# A nanobody against the FDX-ACB domain of phenylalanine--tRNA ligase

Target sequence: SLYPRCSRDISIIVNDSIAADEILKVSKNVFLDKIVEVKLFDVFYGKNVGLNKKSLSLRFIFGSSKRTLSEEIISNCLNECIRILQEKFNAILR

Starting nanobody: EVQLVESGGGLVQAGGSLRLSCVASGITIGGNLLAWYRQPPGNERDWVATIFRTLKIYADSVKGRFTVSRDNAKNTLYLQMNSLEPEDTATYYCWDEDTEIWGQGTLVTVSS

In silico complex, binder last:
């Protein structure tokens, strides 16, 4: 694409039983026209995360083949994706 | 065979309303993550609205004008489109996240 891409990182806490690949699939697919890729770049376990839970660090790469996405559009898209992850996977945003 | 079939498109004047339907077969839509997309002539598909369980989210361009809903008894996803504008002209598609299946589309033309 000739249009700039932009990234945003979030960390979520989910139950350890939830496959990270399922979270990546849903995250990427919510906005097929605006999210180019979602990468898992860190996984953390420990007392601070909680028993039977894990922390996943996700990098969202935003882009469009038609235009540069504005900061407002990217923020709204990310926020709505977070709401879906919270509802579908009981994710807790860190 | 899993299928999604859109209907309810047509020609409408600006300011008018249309209700689109997407009937699913081969799956039970239940609380699935379902979405409406649209493809304006000569452009790529753009996201319109998503429903998941009771959560409903909308593209900024349609907020306040469009409402997504579903009827589980009829296994049908709906898009109520009010205050239509010429820029809403597009082929509208429904999409199911779980199966990643698209419907065939229904054409909406909004004249000024």
């Amino acid at each position: 694409s000739l249009y700039p891409r932009c990234s945003r990182d979030i960390s979520i806490i989910v139950n350890d039983s939830i496959a990270a690949d399922e979270i990546l699939k849903v995250s990427k697919n919510v906005f097929l026209d605006k999210i180019v890729e979602v990468k898992l770049f860190d996984v953390f376990y420990g007392k601070n995360v909680g028993l039977n839970k894990k922390s996943l660090s996700l990098r969202f790469i935003f882009g469009s083949s038609k235009r540069t996405l504005s900061e407002e559009i990217i923020s709204n898209c990310l926020n709505e994706c977070i709401r879906i992850l919270q509802e579908k996977f009981n994710a807790i945003l860190r | 065979e899993v299928q999604l079939v859109e209907s309810g498109g047509g020609l409408v004047q600006a300011g008018g309303s249309l209700r689109l339907s997407c009937v699913a077969s081969g799956i039970t839509i239940g609380g699935n993550l379902l979405a409406w997309y649209r493809q304006p002539p000569g452009n790529e598909r753009d996201w319109v609205a998503t429903i998941f369980r009771t959560l409903k989210i909308y593209a900024d361009s349609v907020k306040g004008r469009f409402t997504v809903s579903r009827d589980n008894a009829k296994n049908t996803l709906y898009l109520q489109m009010n205050s239509l504008e010429p820029e809403d002209t597009a082929t509208y598609y429904c999409w199911d996240e779980d199966t990643e299946i698209w419907g065939q589309g229904t054409l909406v033309t909004v004249s000024s």

The target is the FDX-ACB domain of the phenylalanine--tRNA ligase beta subunit from Buchnera aphidicola subsp. Baizongia pistaciae. The site spans one helix carrying Lys25, Val26, Asn29 and Val30, the loop from Phe31 to Lys34, and another helix carrying Glu80, Arg83, Ile84, Glu87 and Lys88. The nanobody initially sets CDR3 against the first helix, its framework against the loop, and CDR1 and CDR2 mainly against the second helix.

Numbering runs sequentially along each chain and follows no antibody scheme. All structures and binding effects here are computed predictions, not measurements. Each step is compared with the parent sequence, the best design up to that point.

## The CDR loops against the helices

Step 1 is Phe52Asn/Asp98Asn. Once these edits are made, the binder is predicted to grip far more loosely than the parent sequence does. In the parent, Phe52 of CDR2 lies against target Glu87 and Lys88, while Asp98 of CDR3 only grazes target Lys25. The variant cannot be placed reliably, and the pair alone does not tell us which edit is responsible.

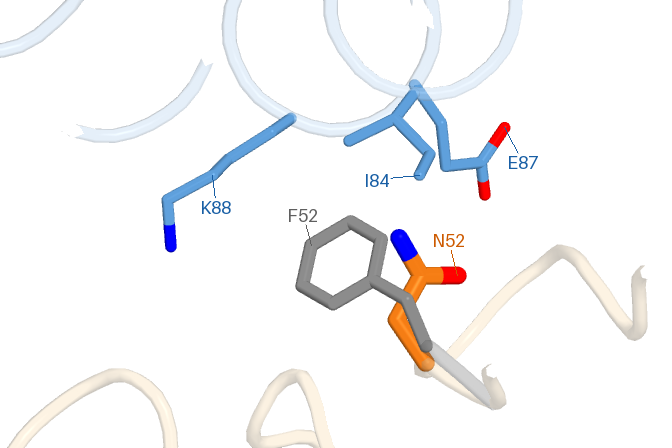
Phe52Asn near target Ile84, Glu87 and Lys88, overlaid on the parent's pose, with the old side chain gray, the new one orange and target residues blue. The close-ups each come from a single predicted structure, whose polar contacts are dashed; only those that persist from model to model count as bonds in the text.

In step 2, Leu33Ala/Glu100Arg sharply lowers predicted affinity from the parent's baseline. Binder Leu33 rests on target Ile84, and binder Glu100 forms a salt bridge with target Lys25. Alanine removes hydrophobic bulk, and arginine would bring a positive charge toward the lysine. Either could hurt, but there is no dependable variant structure to check.

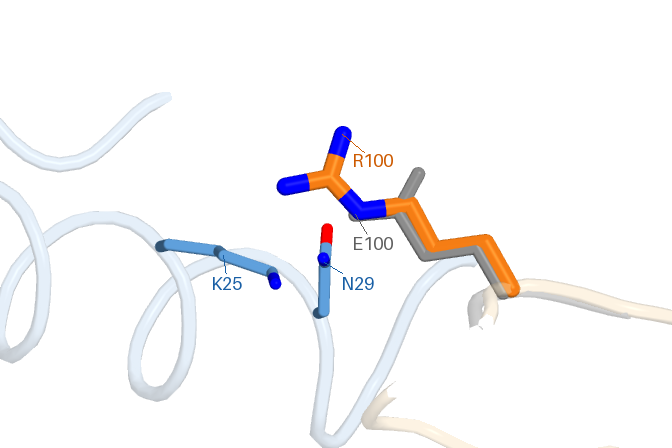
Glu100Arg overlaid on the parent's pose, beside target Lys25 and Asn29.

Step 3, Phe52Pro, is expected to lose heavily to the parent on binding. Again no trustworthy pose emerges. Proline takes away the ring that covers target Glu87 and Lys88, and it may also distort the CDR2 backbone.

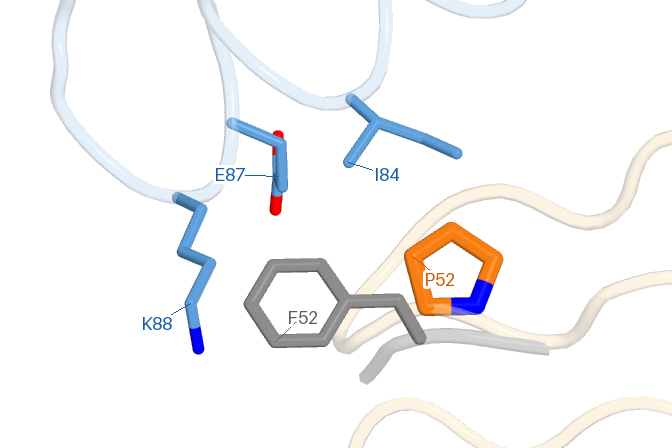
Phe52Pro overlaid on the parent's pose, with target Ile84, Glu87 and Lys88.

Step 4 is Glu97Asn, and neither variant nor parent is predicted to be the better binder. Glu97 in CDR3 sits near the like-charged target Glu22, whereas the neutral asparagine leans on target Lys25 and makes a backbone hydrogen bond with it. Elsewhere, binder Asp60 pairs with target Arg67 but nears target Asp33, and binder Ile57 leaves target Glu80. These changes may simply cancel, and the edit is not kept.

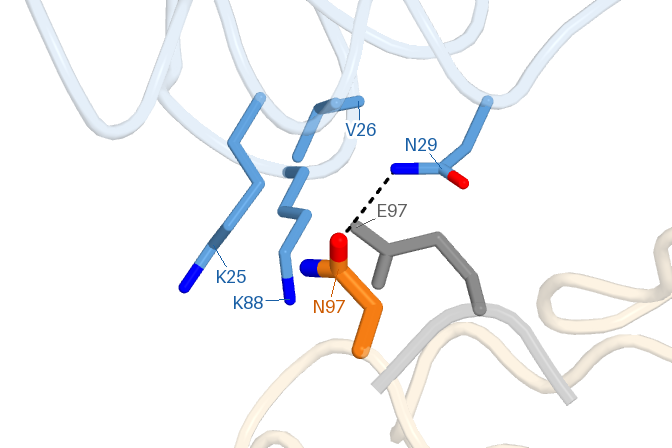
Glu97Asn among target Lys25, Val26, Asn29 and Lys88.

After Phe52Asp, step 5, predicted binding is greatly reduced. The variant has no reliable placement, but a short carboxylate could hardly replace the ring's packing on target Glu87 and Lys88, and the glutamate might repel it. Since proline also fares badly, the missing ring is the simpler explanation.

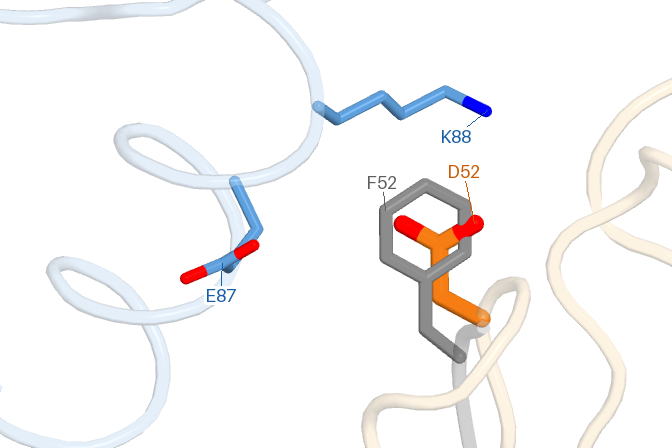
Phe52Asp with target Glu87 and Lys88.

In step 6, the Leu33Trp variant's modelled grip is looser than before. The CDR1 leucine touches target Ile84; where the tryptophan would settle is uncertain. The indole may be too bulky for this spot. The starting design remains the parent sequence.

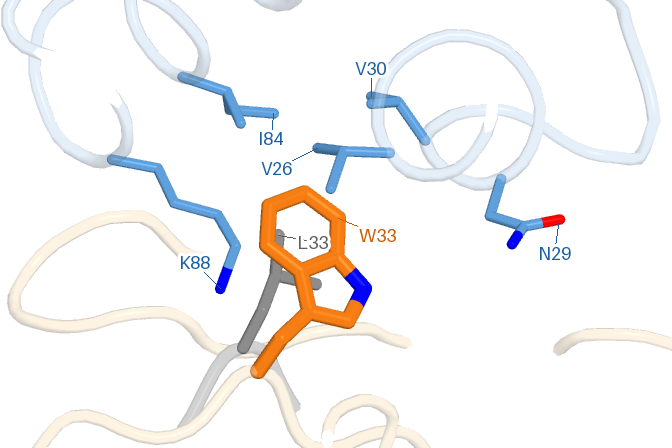
Leu33Trp among target Val26, Asn29, Val30, Ile84 and Lys88.

## CDR2, CDR3 and the charged borders

Step 7 is Leu55Arg/Ile57Phe, and with these edits the binder is predicted to hold the target far more tightly than the parent does. Binder Leu55 lies on target Arg83 and Ile84. Arginine still packs against Arg83, despite their like charges, and forms salt bridges with target Glu80 and Glu87, about a helical turn to either side. Binder Phe57 keeps the isoleucine's contacts with target Phe31, Glu80 and Ile84 and also reaches Val30.

Binder Tyr37 and Thr50 gain hydrogen bonds to target Asn29, and binder Trp47 meets target Asp33. Charge pairing and fuller packing could both contribute, and this step cannot separate them. Both edits are carried forward.

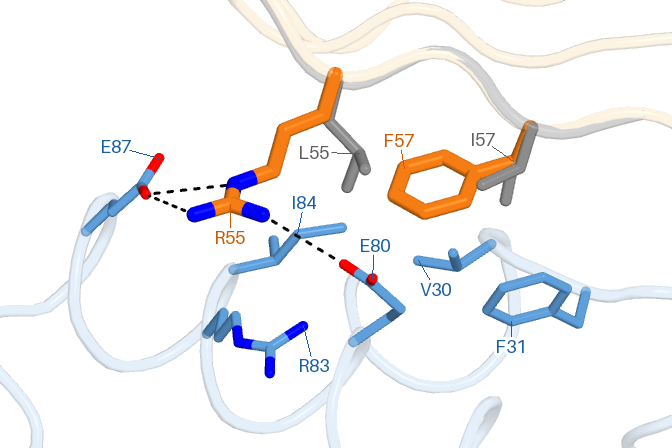
Leu55Arg/Ile57Phe, with the old binder overlaid on the new pose, against target Val30, Phe31, Glu80, Arg83, Ile84 and Glu87.

Step 8 repeats Glu97Asn, and with the new parent as baseline it raises predicted affinity. Here binder Glu97 touches target Lys25 and Val26 and makes a salt bridge with the lysine, but it is still near target Glu22. Asparagine gives up the salt bridge and Val26, keeps the packing and backbone hydrogen bond with Lys25, and hydrogen-bonds to target Asn29.

Binder Gly31 gains a backbone hydrogen bond with target Lys88 and binder Leu33 reaches Asn29, while framework residues Tyr37 and Trp47 lose contacts. Relief of repulsion may help, although step 4 suggests the benefit depends on the surrounding interface. Asn97 joins the parent sequence.

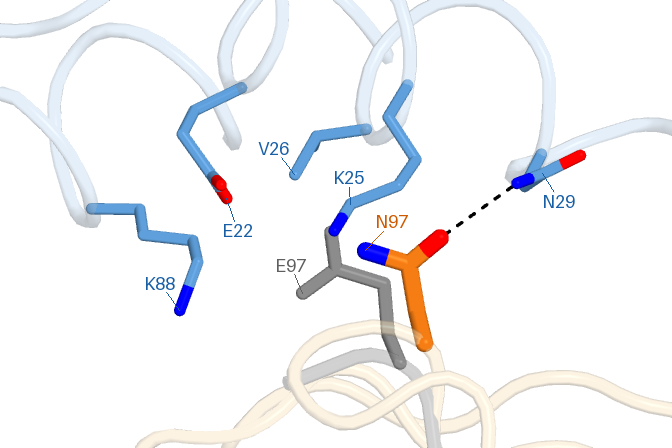
Glu97Asn with target Glu22, Lys25, Val26, Asn29 and Lys88.

Against that parent, step 9, Arg55Phe/Trp95Met, is predicted to lose by a wide margin. Phenylalanine covers target Arg83, Ile84 and Glu87 but cannot make the arginine's salt bridges. In CDR3, Trp95 rests on target Asn29, whereas methionine finds no lasting contact. Either loss could matter, and a new salt bridge from binder Arg53 to target Glu87 evidently does not compensate.

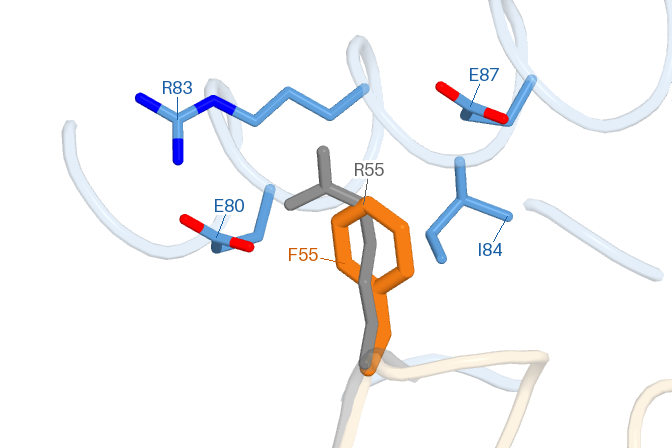
Arg55Phe facing target Glu80, Arg83, Ile84 and Glu87.

Step 10 is Phe52Ile, and of the two designs the parent is by far the better predicted binder. The ring spans target Ile84, Glu87 and Lys88, while isoleucine reaches only Ile84. Binder Gly31 and Asp98 also lose their bonds to Lys88. Hydrophobicity alone seems insufficient here, and the ring's breadth probably matters.

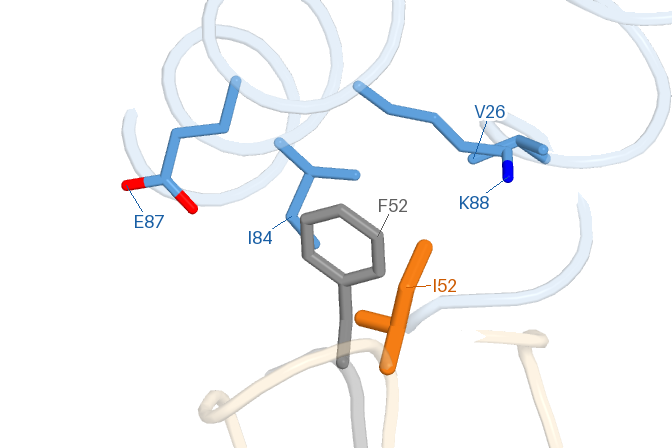
Phe52Ile with target Val26, Ile84, Glu87 and Lys88.

## Around target Asn29 and the neighbouring helix

After Ala35Leu, step 11, computed binding is improved. The CDR1 alanine has no persistent target contact, but leucine reaches target Asn29, which binder Trp95 now leaves. Binder Leu33 and Tyr37 pick up target Val26 and Leu32 respectively, and binder Thr50 hydrogen-bonds to the Asn29 backbone. The longer side chain plausibly fills a gap, and it is carried forward.

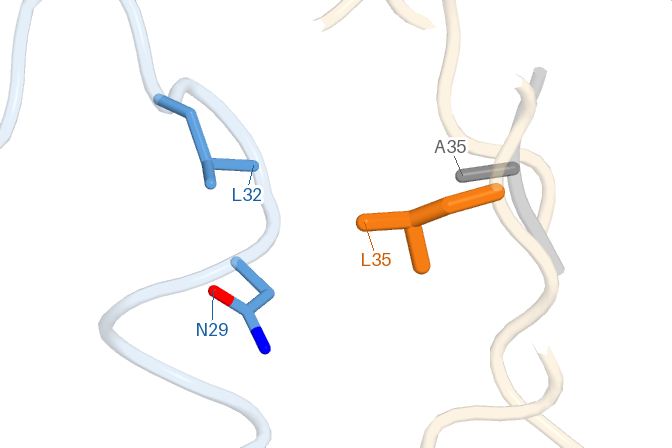
Ala35Leu beside target Asn29 and Leu32.

In step 12, the Arg55Val variant's predicted grip is much looser than before. Valine still touches target Arg83, but the salt bridges to target Glu80 and Glu87 disappear. Coming from a single edit, this points to the arginine's reach and charge.

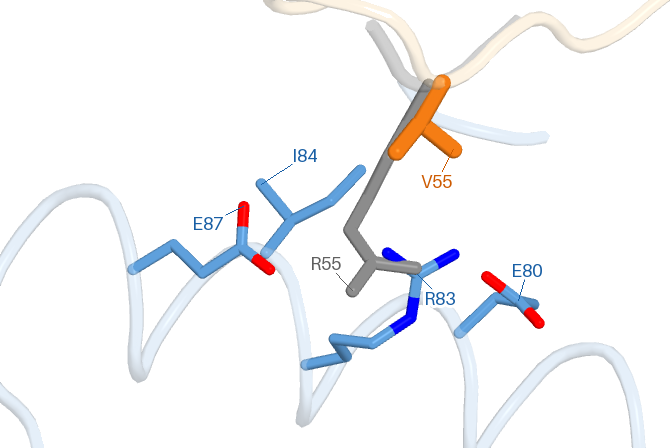
Arg55Val facing target Glu80, Arg83, Ile84 and Glu87.

Once Leu35His is made in step 13, the binder is expected to hold on more loosely than the parent. Leucine's packing on target Asn29 gives way to a hydrogen bond with that residue's backbone, and binder Thr50 shifts its own bond to the backbone of target Val30. The polar ring may cost more to strip of water than its hydrogen bond returns.

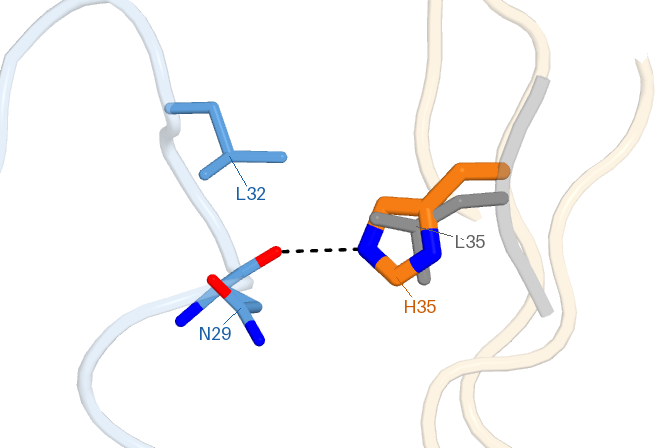
Leu35His beside target Asn29 and Leu32.

Step 14, Asp98Ser, keeps predicted affinity at about the parent's level. The aspartate's salt bridge with target Lys88 is traded for a backbone hydrogen bond with target Lys25. Binder Trp95 regains target Asn29, binder Asn97 trades its bond to Asn29 for one to the Lys25 backbone, and binder Phe52 slips off target Glu87. The salt bridge looks replaceable, but the parent keeps Asp98.

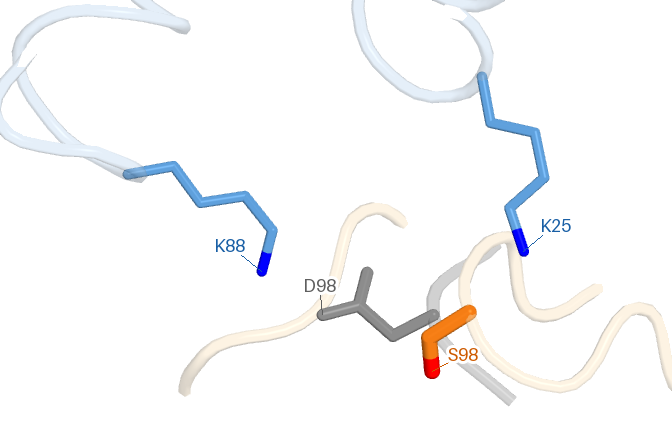
Asp98Ser with target Lys25 and Lys88.

Step 15, Arg55Ile, is predicted to fall far behind the parent on binding. Isoleucine lies on target Arg83 and Ile84, as the original leucine does, and forfeits the salt bridges to target Glu80 and Glu87. As with valine, nonpolar packing appears a poor substitute for charge pairing.

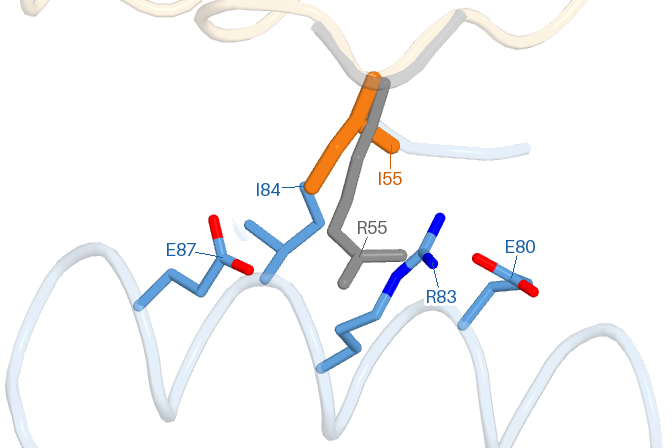
Arg55Ile facing target Glu80, Arg83, Ile84 and Glu87.

Step 16 is Thr50Asn/Asp98Tyr, and the parent is much the stronger predicted binder of the two. Its Thr50 bonds to the backbone of target Asn29, and its Asp98 pairs with target Lys88. The variant yields no credible pose, so contacts cannot explain the drop. Since serine is tolerated at 98, tyrosine's bulk or the change at 50 is a likelier cause than the lost charge.

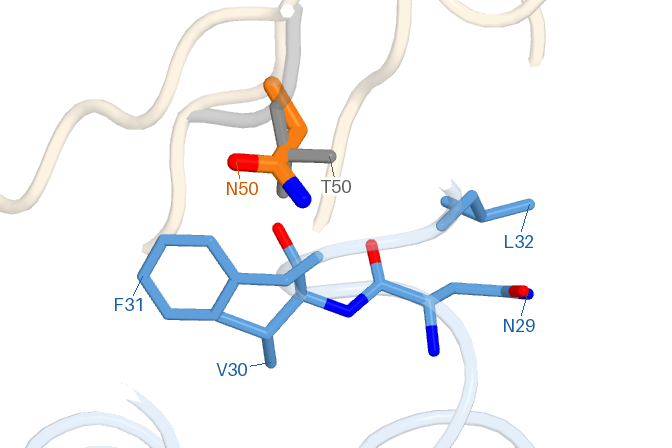
Thr50Asn overlaid on the parent's pose, near target Asn29, Val30, Phe31 and Leu32.

## The interface as a whole

The best design comes from step 11 and carries Ala35Leu/Leu55Arg/Ile57Phe/Glu97Asn. It is predicted to bind far better than the start, with a confidently modelled interface.

Its sequence: EVQLVESGGGLVQAGGSLRLSCVASGITIGGNLLLWYRQPPGNERDWVATIFRTRKFYADSVKGRFTVSRDNAKNTLYLQMNSLEPEDTATYYCWDNDTEIWGQGTLVTVSS

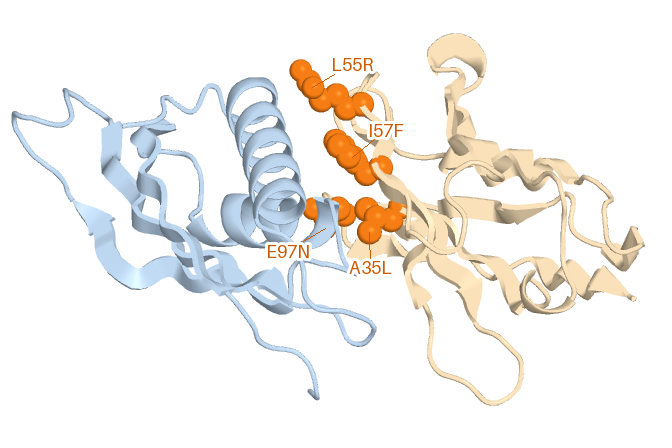
The whole final complex, with the target pale blue, the binder pale orange and the side chains that differ from the start as orange spheres.

The predictions favor an interface anchored by CDR2. Binder position 52 wants a broad aromatic ring across target Ile84, Glu87 and Lys88, and position 55 wants a long, positive side chain reaching target Glu80 and Glu87. Phenylalanine at 57 fits the patch formed by target Val30, Phe31 and Ile84, though its contribution is never isolated.

Around target Asn29, the predictions favor leucine at binder position 35 and, with Arg55 and Phe57 present, neutral asparagine at 97. Position 98 accepts aspartate or serine. They argue against proline, aspartate or isoleucine at 52, nonpolar replacements at 55, tryptophan at 33 and histidine at 35.